Mutating an antibody Fv against a secretion system sorting domain

The binder covered a surface built mostly of strands on the secretion system C-terminal sorting domain-containing protein from Bacteroidota. This surface mixed exposed hydrophobic side chains with charged residues and backbone groups open to hydrogen bonding. All structures and outcomes here were computed, and none was checked by experiment.

Target sequence: MTPLISANNLQLNEAPNVFQEKNIDKLSAYPNPLTAKTTITFFSASTQFAVFTVKNLLGKTVYINRVLANPGKNDFIFFKEKLDAGMYIYSIQTDSGIISKRLIIK

Starting Fv: VH: EVQLLQSGAELVRPGALVKLSCKASGFILFYHHIHWVKQRPEQGLEWFGWINLQPRRTIYDPKFQGKASITADTSSNTAYLQLSSLTSEDTAVYYCAGYNVLLNSLAYWGQGTSVTVSS VL: DVLMTQTPLSLPVSLGDQASISCRSSQSLQSRLGTYFLEWYLQKPGQSPKLLIYKASNRASGVPDRFSGSGSGTDFTLKISRVEAEDLGVYYCFQSKAPFGTFGGGTKLEIK

Modelled complex:
């Protein structure tokens, strides 16, 4: 005699919809290190706003921009401007999550 | 200080085309979003589109698809709104507004351009 | 599309009264990180709209502290603690969370 509990515990908790908002991926900056400018690239599975930030090592935001991502590959240019040479953290943040990587400015 | 200076009033005939301008000054490329807002006489504000200058991308409210064309020229720091196939429904004041990402808001507004469509 | 329902449409007041304006959205205007994409604008007679409140509750530069914004999720309120003559005009809420921005229908603040 099988218990009647089993079906709800197994398959439904693994429904694919858990990833519908976790769909930013493949963040990169090229060139990195940069001297004057770099191309920021990321992948988005959907049309959504994405907030790009650059923070120094003290956690201060030194650059911010809001872009509307297309499905697929998205690019934009980041300019060094007057930022000092050094290590920075760049990030893409959407409603579903954030990806961060190191950016080196020469 | 950011300023958005819009082109002068337009009196045009039905079926015509008009191109309005919105020149930004004090506006650093960091805050690139220019939005366009329509206000018919004695009516409310109606958002209908925006342009992002980097990357260049435009978004329109579907109700304005084919009516409005939003462009920009980064060398002159000027956004443009072209309105085509004008009817009396297009008689309005048209505002450009600049989006400030740190404030998540339309922080900067032009003075508006009055467009009158008359037969 | 995000629908923005603003009430009342007209708000007659006496100078010195408190005023309260409601804005309701069909979808949450809060990001998962707690950021709000709800703004209030004031359009005085014959003028362009001006930013009054950003991120639901922050006063823009130069806005008197008698203005306050509050709310969360889908329900937002703008309050004016003591209405002055310079506060008269039409108030609009606006959402900037979706790719298509949406204004509320406006609330005309006017003298009784």
């Amino acid at each position: 005699m099988t218990p009647l509990i089993s079906a709800n515990n197994l398959q439904l908790n693994e429904a694919p919809n858990v990833f519908q908002e976790k769909n930013i991926d493949k963040l990169s900056a090229y060139p990195n290190p940069l001297t004057a400018k770099t191309t920021i690239t990321f992948f988005s599975a959907s049309t959504q706003f994405a907030v790009f930030t650059v923070k120094n090592l003290l956690g201060k935001t030194v650059y911010i921009n809001r872009v509307l991502a297309n499905p697929g590959k998205n690019d934009f240019i980041f300019f060094k401007e007057k930022l000092d040479a050094g290590m920075y953290i760049y990030s893409i943040q959407t409603d579903s999550g954030i990806i961060s990587k190191r950016l080196i400015i020469k | 200080e950011v300023q958005l200076l819009q082109s002068g009033a337009e009196l045009v005939r039905p079926g015509a085309l008009v191109k309005l301008s919105c020149k930004a000054s004090g506006f650093i490329l960091f805050y690139h979003h220019i939005h366009w807002v329509k206000q018919r006489p004695e009516q409310g504000l109606e958002w209908f589109g925006w342009i992002n200058l980097q990357p260049r991308r435009t978004i329109y409210d579907p109700k304005f698809q084919g009516k409005a064309s939003i462009t920009a020229d980064t060398s002159s720091n000027t956004a443009y709104l072209q309105l085509s196939s004008l009817t009396s429904e297009d008689t309005a004041v048209y505002y450009c507004a600049g989006y400030n990402v740190l404030l998540n808001s339309l922080a900067y507004w032009g003075q508006g351009t009055s467009v009158t469509v008359s037969s | 599309d995000v629908l923005m329902t603003q009430t009342p449409l007209s708000l007659p007041v006496s100078l010195g009264d408190q005023a309260s304006i409601s804005c309701r959205s069909s979808q949450s205007l809060q990001s998962r990180l707690g950021t709000y994409f709800l703004e209030w604008y004031l359009q005085k007679p014959g003028q362009s709209p001006k930013l009054l409140i950003y991120k639901a509750s922050n006063r823009a530069s130069g806005v008197p502290d008698r203005f306050s914004g509050s709310g969360s999720g889908t329900d937002f309120t703008l309050k004016i603690s003591r209405v002055e003559a310079e506060d008269l005009g039409v108030y609009y809420c606006f959402q900037s969370k979706a790719p298509f921005g949406t204004f509320g229908g406006g609330t005309k603040l006017e003298i009784k």

Numbering ran sequentially along each chain, and residues marked heavy or light belonged to the binder. In the starting model, which was the first working design, heavy Trp50 and light Pro99 lay against target Phe49 and Leu68, while loops from both chains surrounded target Arg66.

Tyrosine in place of light Arg32, with lysine in place of light Pro99, was predicted to be inconsequential for binding. The tyrosine stayed against target Asp95 without the earlier backbone hydrogen bond, and the lysine kept target Leu68 but lost Phe49. These losses seemed tolerable, but neither mutation was carried forward.

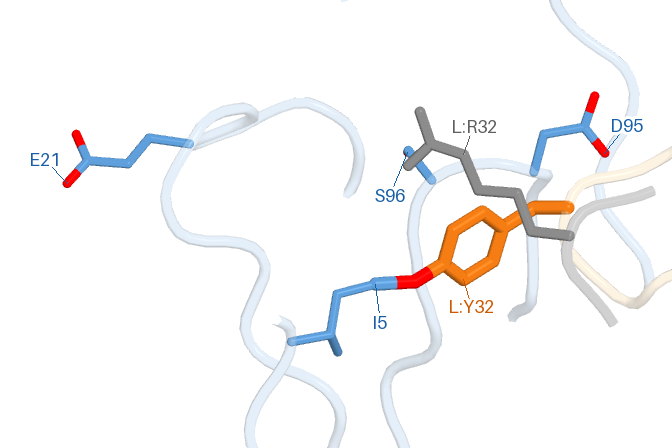
Tyrosine in place of light Arg32 near target Glu21 and Asp95, with the old side chain gray, the new one orange and target residues blue. These views use one predicted model apiece and draw its polar contacts as dashes; a bond that most other predictions lack is treated as absent in the text.

The short version for tyrosine in place of heavy Phe30 and lysine in place of light Arg32: likely better binding. The phenylalanine had made no lasting contact, whereas the tyrosine met target Phe79. The lysine remained on target Asp95, without the backbone hydrogen bond. The aromatic pairing may have helped, though neither mutation was tested alone. This candidate became the working design.

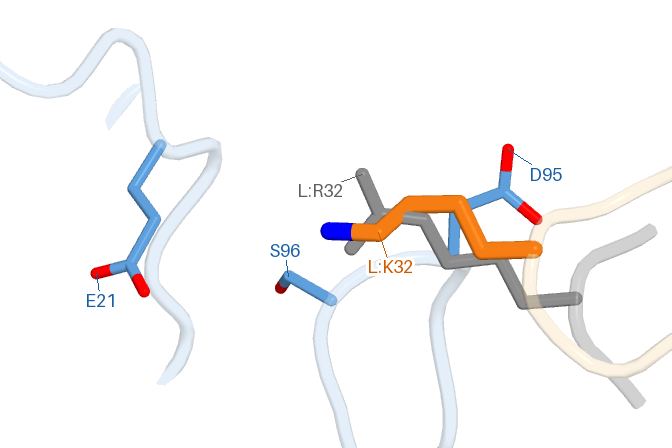
Lysine in place of light Arg32, near target Glu21, Asp95 and Ser96.

With asparagine in place of heavy Ile28 and arginine in place of light Leu33, the modelled binder appeared to match the working design. Heavy position 28 stayed clear of the target, and arginine rested on target Gln93 as leucine had. Heavy Tyr31 lost target Phe79 at no evident cost. Neither mutation was kept.

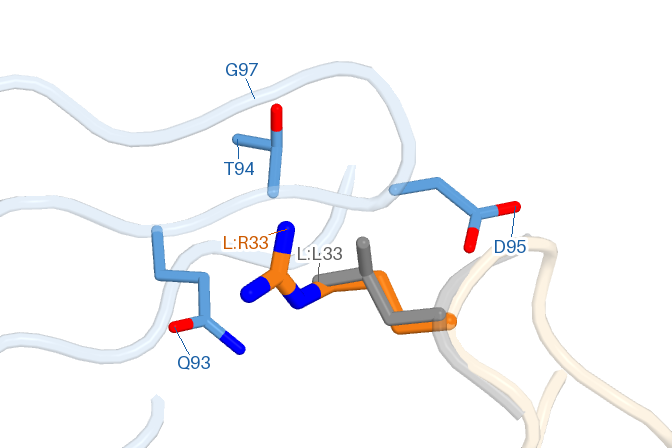
Arginine in place of light Leu33, near target Gln93, Thr94 and Asp95.

For predicted binding, tyrosine in place of heavy Asn52 was harmful. Asparagine had hydrogen-bonded to the backbone of target Arg66. Tyrosine instead lay on target Val67 and bonded to the Leu68 backbone, while heavy Trp50 lost its hold on that leucine. The larger ring may have crowded its neighbours, and it was dropped.

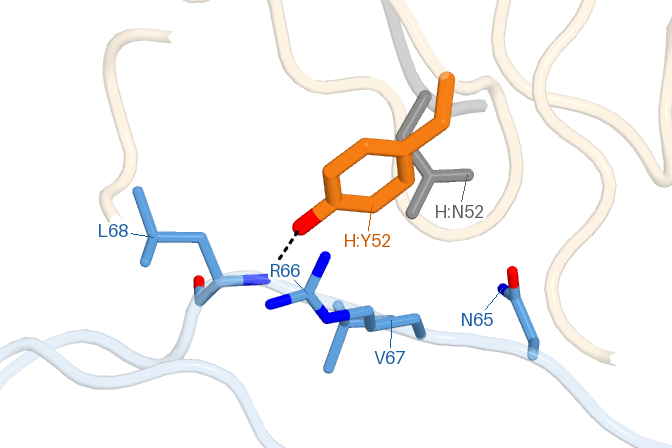
Tyrosine in place of heavy Asn52, near target Arg66, Val67 and Leu68.

Glycine in place of heavy His33, with valine in place of light Ala98, came down to far worse predicted binding. Histidine had only grazed target Arg66, and glycine lost even that, while valine brushed target Phe49 as alanine had. Heavy Gln54 lost its backbone bond to target Asn65, and heavy Pro55 left target Phe76. Glycine may have let the loops rearrange, but its share was not isolated. The pair was discarded.

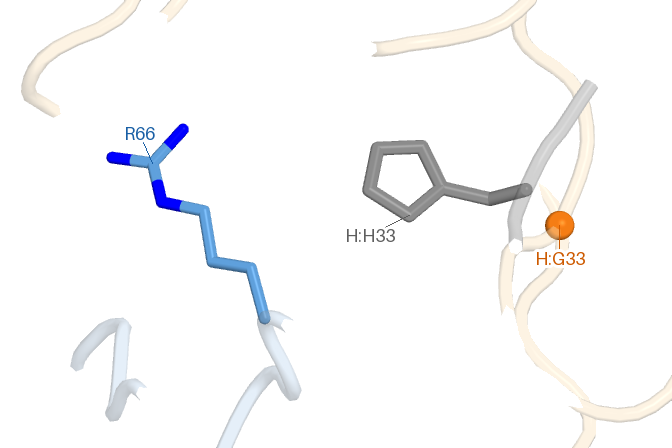
Glycine in place of heavy His33, near target Arg66.

With aspartate in place of heavy Pro55, the binder was predicted to underperform the working design. Proline had nestled against target Val67 and Phe76, a hydrophobic patch that probably suited a carboxylate poorly. Aspartate found no stable partner, the binder shifted, and heavy Tyr30 and Tyr31 came away from target Phe79. Proline stayed.

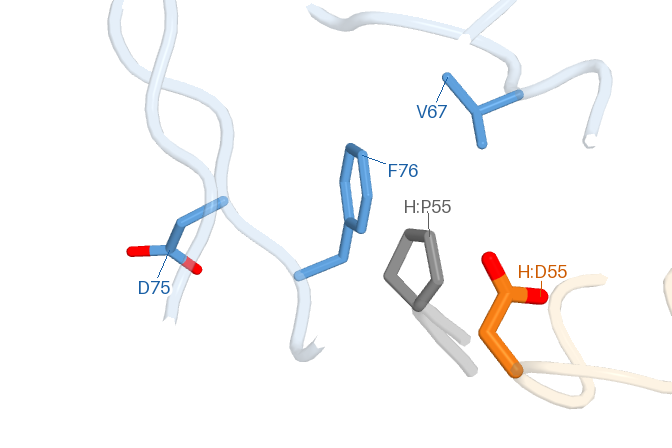
Aspartate in place of heavy Pro55, near target Val67, Asp75 and Phe76.

Valine in place of heavy Arg57, with tryptophan in place of light Pro99, was very harmful to computed binding. Valine still touched target Leu68 but could not supply arginine's hydrogen bonds to that residue's backbone and to target Asn70. Tryptophan kept proline's contacts and added target Thr47. The lost polar bonds were a plausible cause, though the bulky ring could also have contributed. Neither was retained.

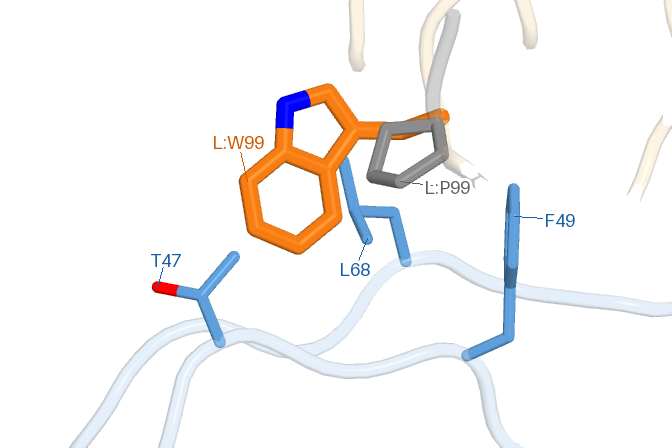
Tryptophan in place of light Pro99, near target Thr47, Phe49 and Leu68.

The prediction for isoleucine in place of heavy Asn52 and glycine in place of light Ser31: far worse binding. Like tyrosine before it, isoleucine traded the bond to the target Arg66 backbone for contact with Val67, suggesting a preference for a small polar residue. Light position 31 skimmed target Asp95 either way, although glycine may have loosened its loop. The working design stood.

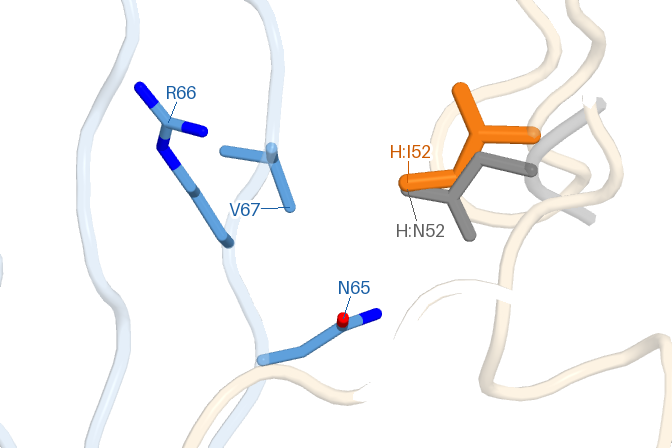
Isoleucine in place of heavy Asn52, near target Asn65, Arg66 and Val67.

With tryptophan in place of heavy Tyr30 and tyrosine in place of heavy Arg57, modelled binding fell short of the working design. Tryptophan preserved the contact with target Phe79. The new tyrosine held target Leu68, backbone bond included, but lost the bond to Asn70, a possible source of the decline. The candidate was set aside.

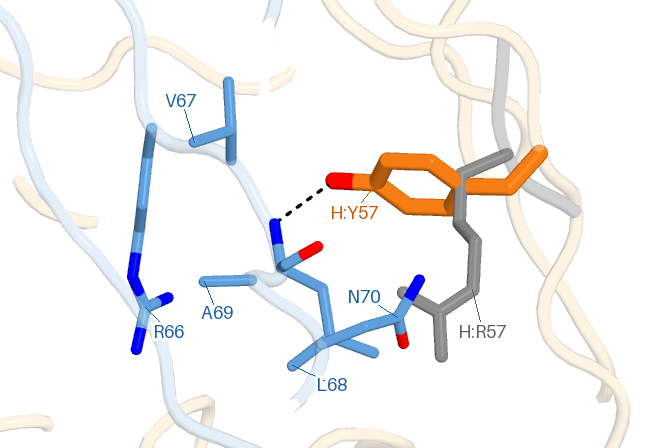
Tyrosine in place of heavy Arg57, near target Leu68, Ala69 and Asn70.

Leucine in place of heavy Ile59, with arginine in place of heavy Tyr99, was predicted to be severely harmful. Leucine sat on target Leu68 as isoleucine had. Arginine replaced a hydrogen bond to target Arg66 with a nearby positive charge, and heavy Val101 lost target Asn65 and Arg66. Repulsion seemed the likelier explanation, and both mutations were dropped.

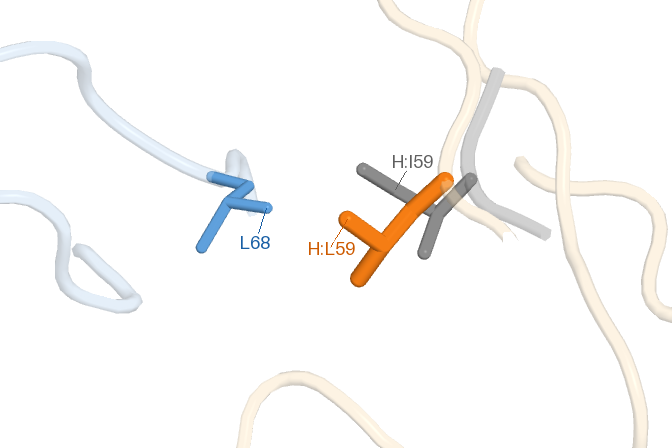
Leucine in place of heavy Ile59, near target Leu68.

In short, tryptophan in place of heavy Arg57 meant far worse expected binding. Its ring covered target Val67 and Leu68, but the hydrogen bonds to the Leu68 backbone and Asn70 disappeared. This lone mutation suggested that hydrophobic surface could not replace those bonds. Arginine stayed.

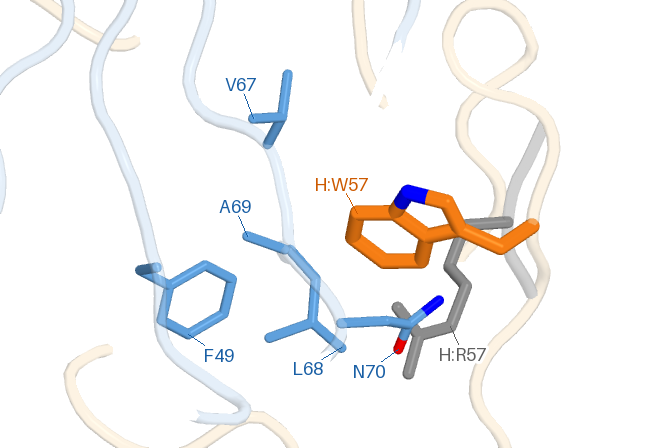
Tryptophan in place of heavy Arg57, near target Val67, Leu68 and Asn70.

With threonine in place of heavy Tyr31 and tyrosine in place of heavy His33, the binder was predicted to outbind the working design. Threonine gave up target Phe79 and Glu81 and only brushed Tyr63. The new tyrosine pressed on target Arg66 and bonded to its backbone, where histidine had by then made only faint contact. Heavy Gln54 also reached target Phe79, and the light Lys97 backbone bonded to target Arg66. The gains apparently outweighed the losses, and both mutations were carried forward.

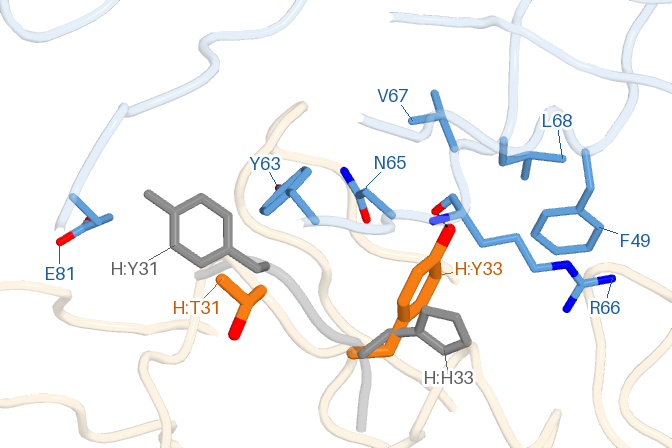
Threonine in place of heavy Tyr31 and tyrosine in place of heavy His33, near target Tyr63, Arg66 and Glu81.

For modelled binding, tyrosine in place of light Ser31 with tryptophan in place of light Ser96 was harmful. Tyrosine hardly engaged the target. Tryptophan kept the backbone bond to target Arg66 and added packing there and on Phe49, but heavy Gln54 and Val101 lost contacts. Added light-chain bulk may have unsettled the heavy chain. Neither mutation was kept.

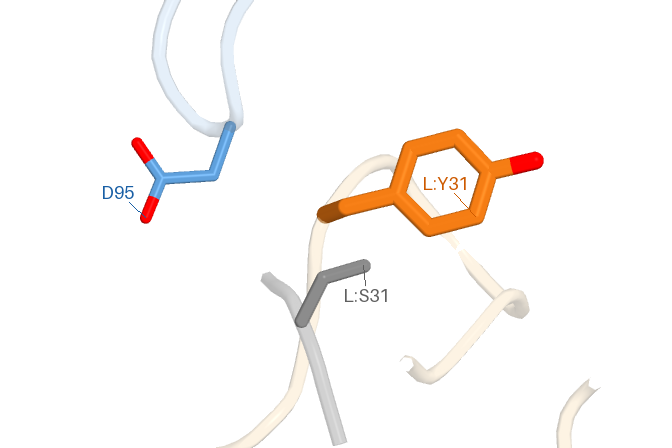
Tyrosine in place of light Ser31, near target Asp95.

The computed verdict on threonine in place of heavy Tyr33: likely better binding. Threonine only grazed target Arg66, giving up tyrosine's packing and hydrogen bond, so local contacts did not explain the gain. Elsewhere, heavy Ile28 reached target Glu81 and heavy Thr31 settled on target Tyr63. A compact side chain may have let the loop seat better while giving support that glycine could not. This became the working design.

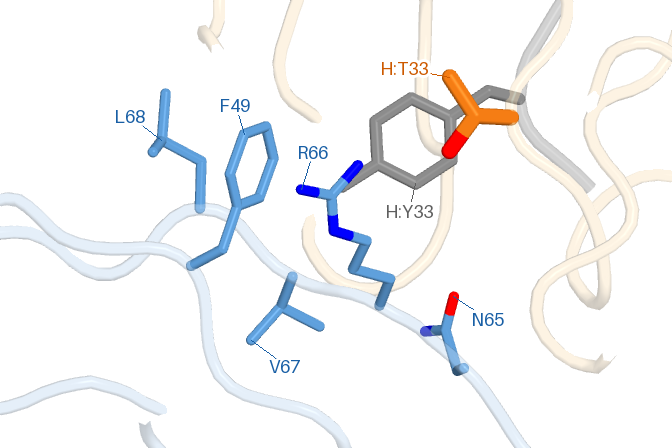
Threonine in place of heavy Tyr33, near target Asn65, Arg66 and Val67.

With tyrosine in place of heavy Thr31 and lysine in place of heavy Arg57, predicted binding fell far below the working design. Lysine kept the charge and the bond to target Asn70 but missed the Leu68 backbone. Tyrosine bonded to target Glu81, while heavy Ile28 lost that residue and heavy Gln54 lost target Phe79. The pair was rejected.

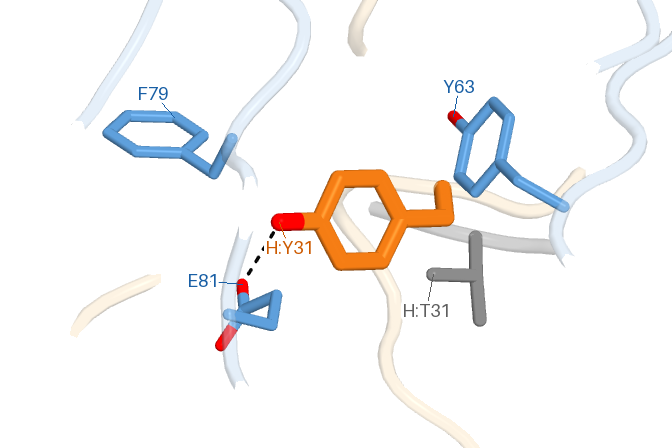
Tyrosine in place of heavy Thr31, near target Tyr63, Phe79 and Glu81.

On its own, tyrosine in place of heavy Thr31 was predicted to be harmful. It again bonded to target Glu81, apparently at the expense of heavy Ile28's contact and heavy Tyr30's hydrogen bond there, and it was not kept. The milder decline implied that lysine had added its own cost in the previous candidate.

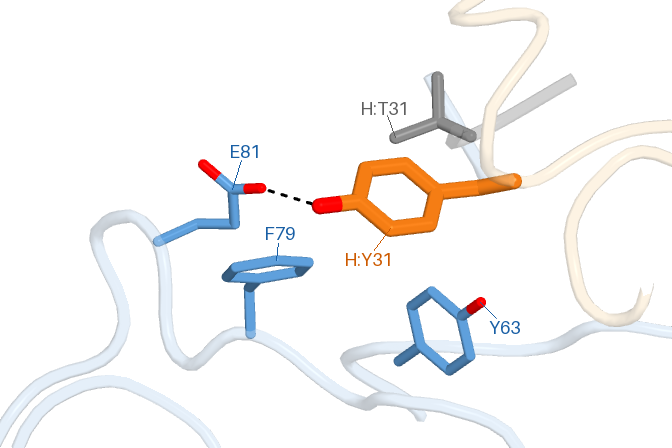
Tyrosine in place of heavy Thr31, shown with target Tyr63, Phe79 and Glu81.

The best design carried heavy Tyr30, Thr31 and Thr33 with light Lys32. Its interface was modelled with confidence, and its predicted binding was far better than the start's.

Final Fv: VH: EVQLLQSGAELVRPGALVKLSCKASGFILYTHTIHWVKQRPEQGLEWFGWINLQPRRTIYDPKFQGKASITADTSSNTAYLQLSSLTSEDTAVYYCAGYNVLLNSLAYWGQGTSVTVSS VL: DVLMTQTPLSLPVSLGDQASISCRSSQSLQSKLGTYFLEWYLQKPGQSPKLLIYKASNRASGVPDRFSGSGSGTDFTLKISRVEAEDLGVYYCFQSKAPFGTFGGGTKLEIK

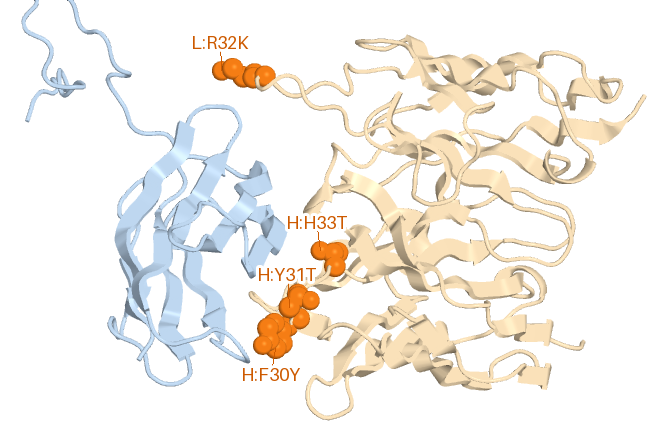
The whole final complex, with the target pale blue, the binder pale orange and side chains changed from the start as orange spheres.

Overall, the predictions favored hydrogen bonds to the target's exposed backbone, flanked by hydrophobic packing. Heavy position 57 did best as arginine, the only residue tried that bonded to both the target Leu68 backbone and Asn70. Heavy position 52 favored a small polar asparagine, and 55 a nonpolar proline against target Val67 and Phe76. The first heavy loop fared best with tyrosine at 30, facing target Phe79 and Glu81, and compact threonines at 31 and 33. Heavy Trp50, heavy Ile59 and light Pro99 covered the target Phe49 and Leu68 patch, while heavy Val101, light Phe37 and light-chain backbone groups held target Arg66.

The predictions disfavored a negative charge at heavy 55 and large rings at heavy 31, 52 or 57. Less certainly, since the mutations came in pairs, they also disfavored glycine at heavy 33, a positive charge at heavy 99 and added bulk at light 31 and 96.